# Fitting a nanobody to an archaeal eL8-family protein

The target was a protein from Candidatus Woesearchaeota containing a ribosomal protein eL8/eL30/eS12/Gadd45 domain, and the sequence used may represent only one domain. Its binding site spanned two helical stretches and their neighboring loops.

Target sequence: MKKAGAKGIKAEKIKEYLDQRRLVIGTDRTISSLKRGRLEAVFITTNTPERVIKDIRHYAGISNAKVVPLKIPNEEFGIVCKKQYPISVAGVVKA

Starting nanobody (VHH, 113 residues): DVQLQASGGGSVQAGGSLRLSCVASQNGSKIDLYGWYRQVPGSQRERVALIFEGNILYAGSVEGRFTISRDNAKNSIYLQMNNLKPEDSAVYYCRAFDSDEYWGQGTQVTVSS

Nothing here was measured: the structures were predicted, and every binding outcome was inferred from them. Residues are numbered sequentially along each chain, not by an antibody scheme.

One target helix offered acidic E75 and E76 beside hydrophobic I79 and V80. The nanobody met the acids with R47, Y37 and R95, and packed L33, L50, F52 and N55 against the same helix. Its CDR3 loop reached toward the target's K71 and the lysine-rich stretch from K7 to A11. Each variant below was made from, and compared with, the best design so far, called the template.

## CDR3 and the hydrophobic patch

D98→G was predicted to be a large setback. The binder's D98 had formed a backbone-to-backbone hydrogen bond with target A11, and the variant could not be placed reliably on the target. Glycine can make that bond too, so its extra flexibility may have unsettled the loop.

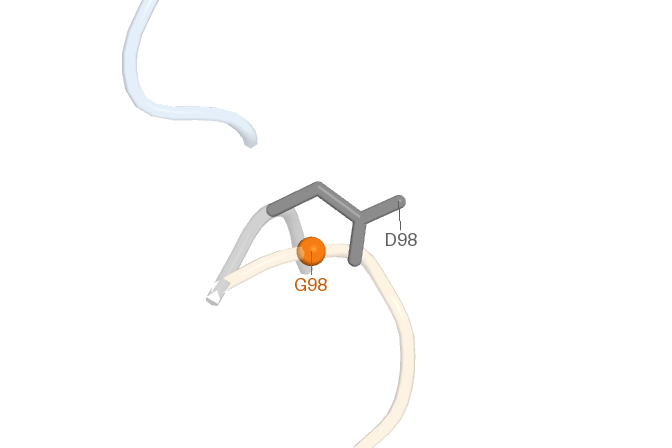
D98→G, with the old side chain in gray and the new residue in orange; target residues, blue in close-ups, are too distant to appear here. Each close-up shows one of several predicted models, with close polar atoms joined by dashes; the discussion ignores those that don't recur across predictions.

Against a variant with E53→I and D98→Y, the template was expected to remain the better binder by far. No dependable complex emerged. Isoleucine could not keep E53's salt bridge to target K15, and tyrosine added bulk where the backbone had bonded to target A11. Either change could have been responsible.

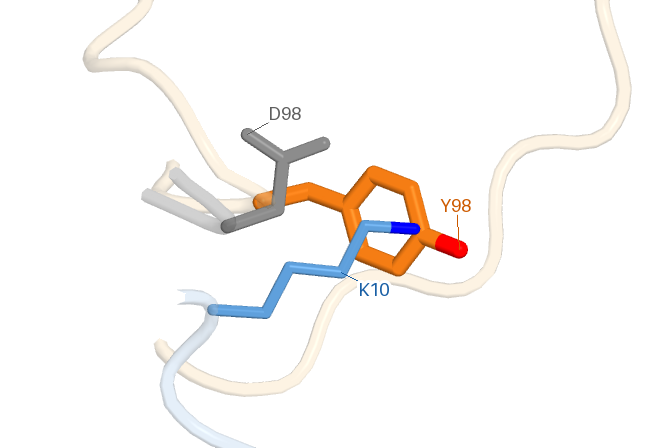
D98→Y near target K10, with the variant laid onto the template's pose.

For the binder carrying F52→H, modelled association was strongly disfavored. F52, in CDR2, had rested on target I79 and V80, and with histidine the binding mode became uncertain. A smaller, polar ring was probably a poor partner for these greasy side chains.

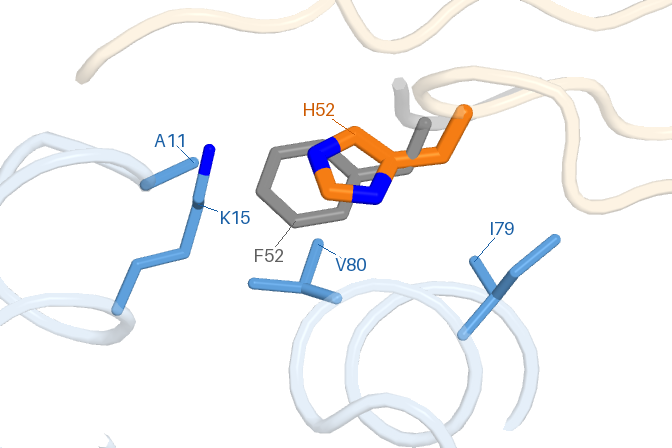
F52→H among target A11, K15, I79 and V80.

The L50→K and R95→Y mutant showed greatly diminished predicted binding, with no convincing pose. Lysine brought a charge to where L50 had touched target E76 and I79, while tyrosine removed R95's salt bridge to E76. Their costs could not be separated.

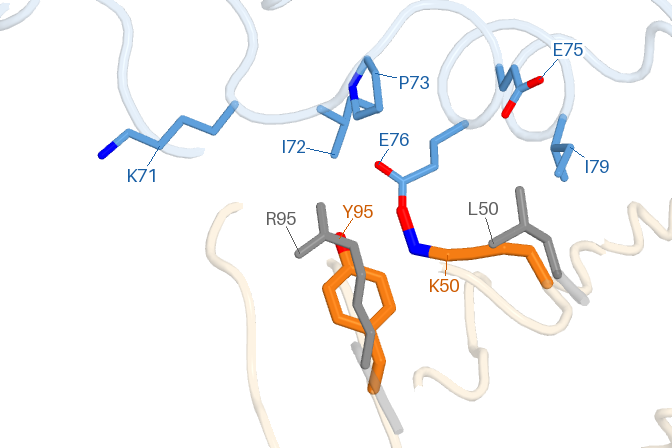
L50→K and R95→Y with target K71, I72, P73, E75, E76 and I79.

## Around the target's K71 and E76

With E101→P, predicted binding improved. The CDR3 glutamate had only grazed target K71, despite their opposite charges, whereas proline packed against it. Proline may also have steadied the loop. Binder R95 stopped packing on target E76, though their salt bridge survived, and binder F97 lost its contact with K71. This variant became the template.

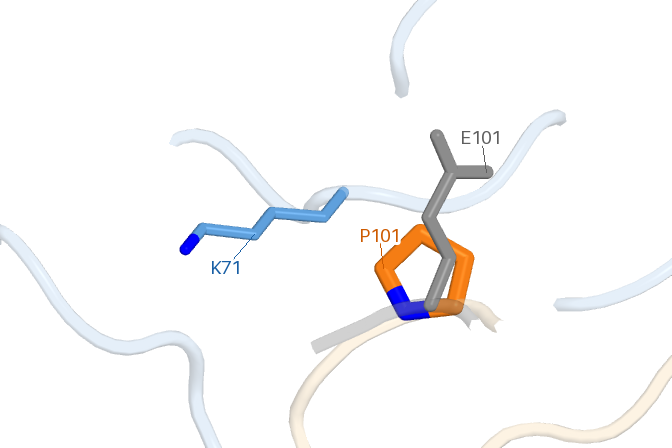
E101→P beside target K71.

L33→T was likely a major setback. The CDR1 leucine had lain against target E76, and the threonine variant found no well-defined placement. Shorter and more polar, threonine probably could not cover the glutamate's hydrocarbon stem as leucine had.

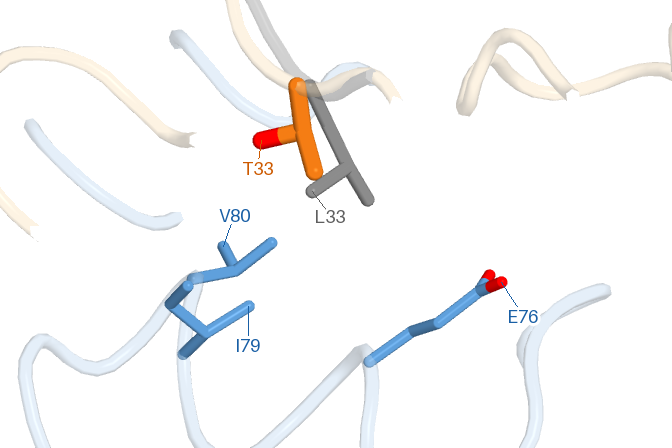
L33→T with target E76, I79 and V80, the variant superimposed on the template's pose.

## The glycine-lysine loop and the CDR2 face

With L57→V and S99→N in place, the template was expected to be roughly matched as a binder. Valine settled against target I79, which leucine had only brushed, while asparagine kept serine's contact with target K10 but lost G8. These shifts may have cancelled or simply mattered little, and neither mutation was kept.

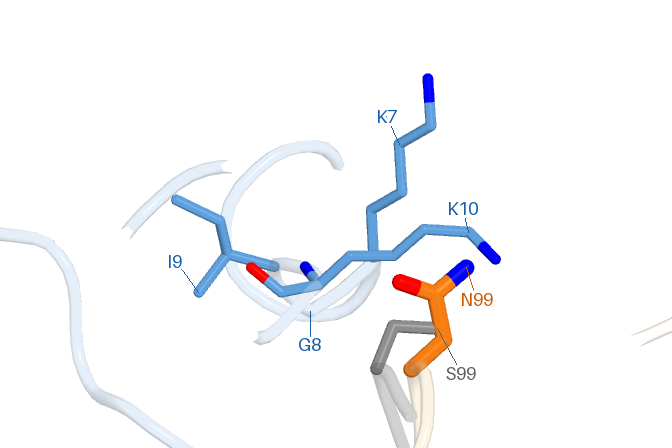
S99→N alongside target K7, G8, I9 and K10.

For the S99→P variant, computed association was heavily disfavored. Proline added target I9 to serine's contacts with G8 and K10, and binder D98 gained a salt bridge to K10. However, binder L33 came away from target E76. A rigid residue here may have shifted the nanobody, buying local contacts at the expense of the overall fit.

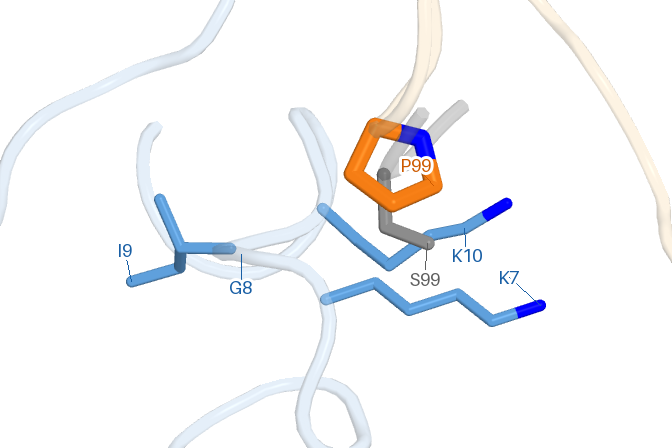
S99→P against target K7 through K10.

The L50→D and F52→W mutant had sharply diminished predicted binding and no trustworthy pose. Aspartate put a negative charge where leucine had met target E76 and I79, inviting repulsion from the glutamate. Tryptophan may also have crowded phenylalanine's place against target A11, I79 and V80.

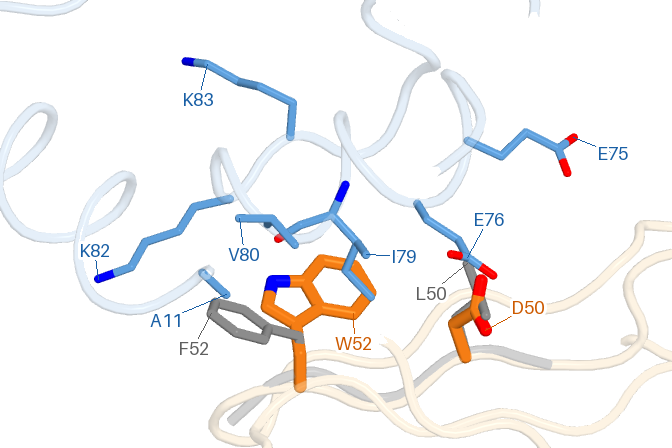
L50→D and F52→W laid onto the template's pose, near target A11, E75, E76, I79 and V80.

As for S99→E and D100→E, modelled binding was essentially unaffected. Binder E99 touched target K10 but no longer G8, and E100 kept the salt bridge to target K71 while adding packing. Elsewhere, binder L57 reached target Q84, but binder D32 approached the like-charged target E12. The template stayed.

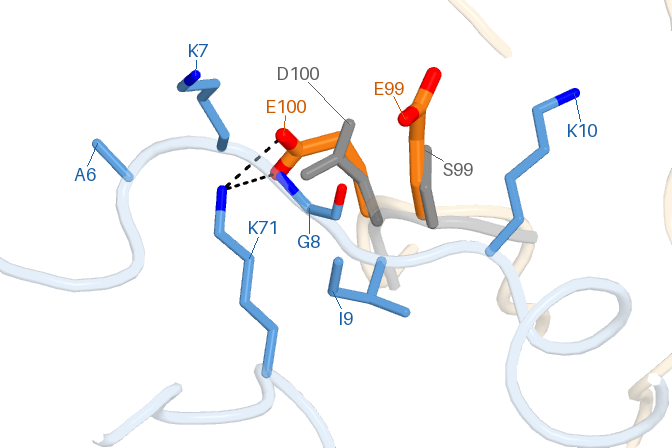
S99→E and D100→E with target A6 through K10 and K71.

F52→M was likely a setback. Methionine still covered target I79 and V80 and traded A11 for K15, while binder R95 regained its packing on target E76. Staying hydrophobic seemed enough to preserve a pose, but a flexible chain apparently fitted less well than the flat phenyl ring.

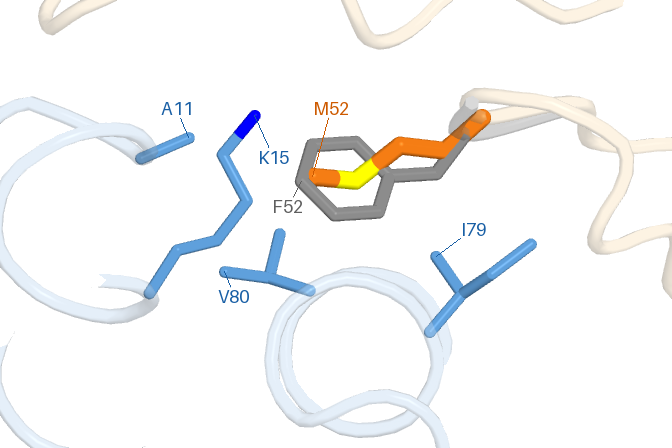
F52→M facing target A11, K15, I79 and V80.

With S99→Q installed, the template was predicted to be about equalled. Glutamine retained the contacts with target G8 and K10, reached K7 and hydrogen-bonded to the G8 backbone. The cost of ordering a long polar side chain may have offset those additions, and the mutation was not carried forward.

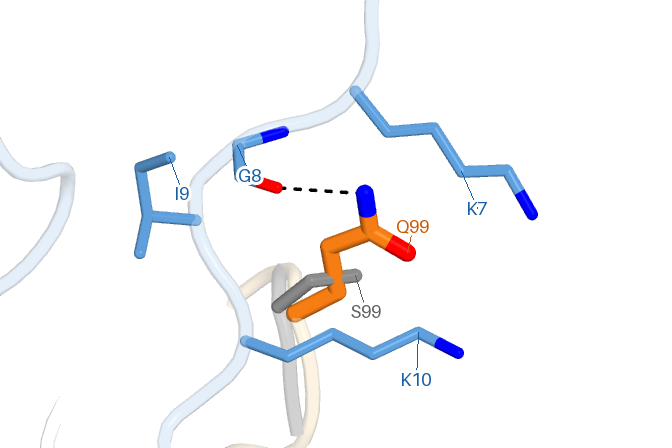
S99→Q next to target K7, G8, I9 and K10.

For the binder carrying L57→P, association was computed to be far less favorable. Leucine had skimmed target E75, I79 and Q84. Proline packed on I79, but binder N55 lost its own contact there, suggesting a distorted CDR2. Binder D32 also gained a hydrogen bond to the backbone of target E12, with the two acids close together.

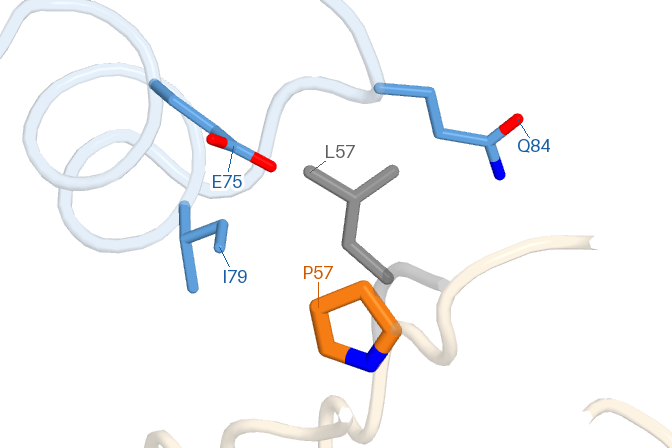
L57→P near target E75, I79 and Q84.

## Along CDR3

The P101→S mutant showed much weaker predicted binding. Serine gave up proline's packing on target K71 and made no lasting contact. Across the interface, binder L33 left target E76, and binder L50 and N55 left target I79. New contacts from binder K30 to target E12, and from binder R47 to E76, did not compensate. Such widespread change suggested that proline had helped position the whole binding face.

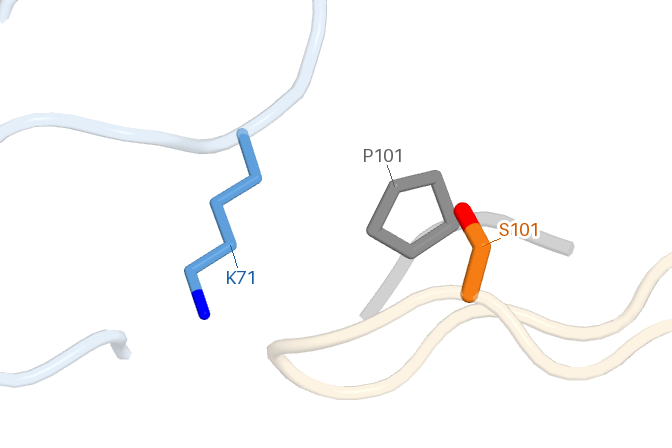
P101→S beside target K71.

With I56→V and R95→P, predicted binding suffered badly, and no reliable complex formed. Binder I56 had been marginal, just reaching target I79 and Q84, whereas R95 had held a salt bridge to target E76. Losing that charge and constraining the backbone seemed the likelier cause, though neither mutation was tried alone.

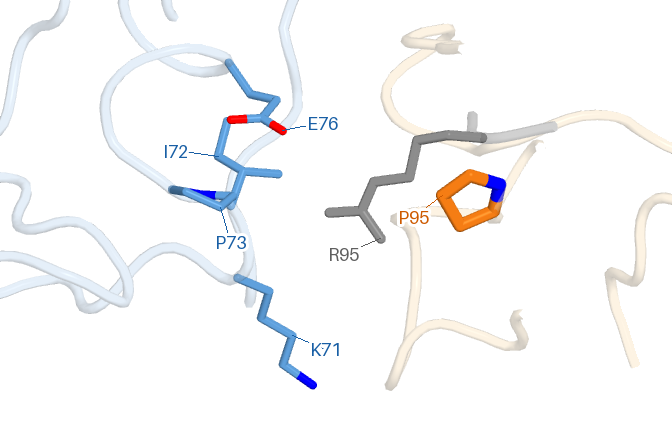
R95→P with target K71, I72, P73 and E76.

S99→G was likely an improvement. Serine's packing on target G8 and K10 gave way to a backbone-to-backbone hydrogen bond with G8. Having no side chain, glycine could plausibly adopt a shape that brought the two backbones together. Binder F52 also gained target K15, and binder D32 bonded to the backbone of target E12 despite their like charges. The mutation joined E101→P in the template.

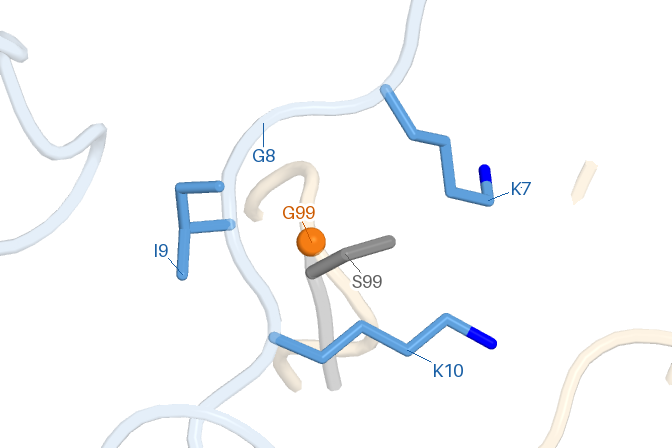
S99→G alongside target K7 through K10.

## Across the target's helices

With I31→P and L50→P together, the template was predicted to be outperformed. Binder position 31 made no steady target contact before or after, and P50 touched target E76 and I79 as leucine had. The gains lay nearby: binder D32 packed against target K10 and E12, and binder N55 hydrogen-bonded to the I79 backbone. One or both prolines may have positioned these neighbors better, and both were kept.

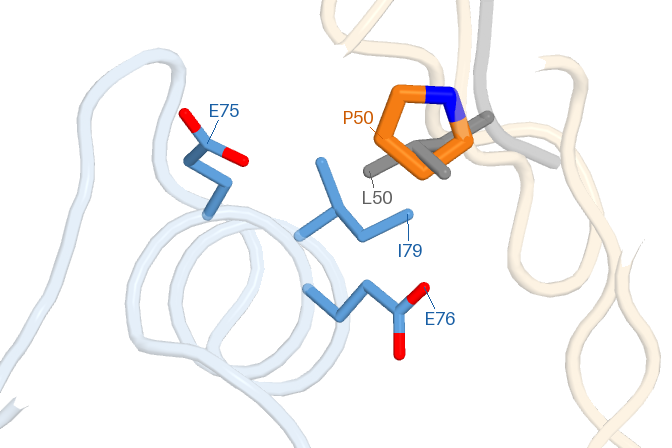
L50→P facing target E75, E76 and I79.

For the variant carrying F52→Y and R95→Y, modelled association was disfavored. Binder Y52 preserved the contacts with target A11, K15, I79 and V80. Binder Y95 still packed on target E76 but replaced the salt bridge with a hydrogen bond, and binder D32 stopped packing on target E12. The lost charge pair, a hydroxyl near the hydrophobic patch, or both could explain the decline.

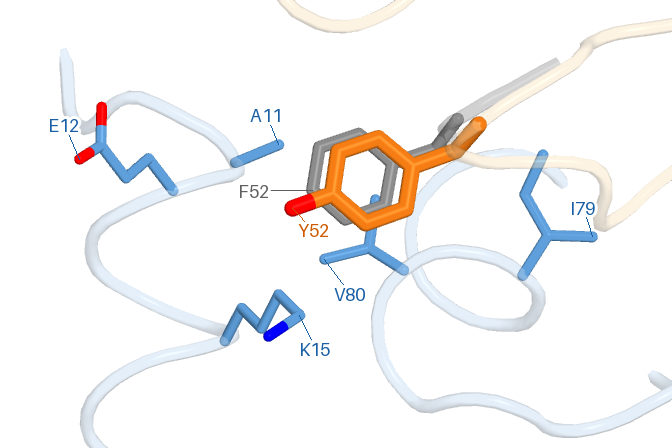
F52→Y among target A11, E12, K15, I79 and V80.

## The whole interface

The best design carried I31→P, L50→P, S99→G and E101→P. It was predicted to bind far better than the starting nanobody, and its interface was modelled with confidence.

Final sequence: DVQLQASGGGSVQAGGSLRLSCVASQNGSKPDLYGWYRQVPGSQRERVAPIFEGNILYAGSVEGRFTISRDNAKNSIYLQMNNLKPEDSAVYYCRAFDGDPYWGQGTQVTVSS

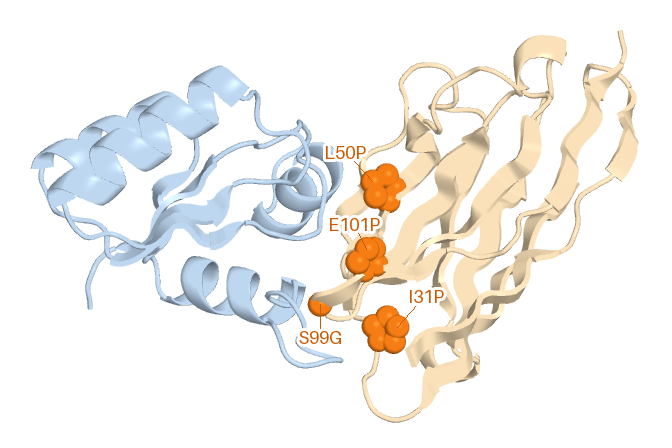
The final complex, with the target in pale blue, the binder in pale orange and the side chains that differ from the start as orange spheres.

The predictions favored nonpolar cover for the target's E76–V80 helical face: leucine at binder position 33, phenylalanine at 52, and proline or leucine at 50. Every replacement of L33 or F52 fared worse, as did both double mutants with a charge at 50. Around this core, the favored design paired opposite charges, with binder R47 and R95 meeting target E75 and E76, and binder D98 and D100 meeting target K7, with D100 also reaching K71. Variants lacking R95 all declined, though each had a second mutation.

In the binder's loops, the predictions appeared to favor backbone shape over added contacts. Position 99 did best as glycine, bonded to target G8, and tolerated longer polar side chains without clear gain. Position 101 did best as proline, packed on target K71. Neither preference was general: glycine at 98 and proline at 57 or 99 were each large predicted setbacks, and so are substitutions to avoid.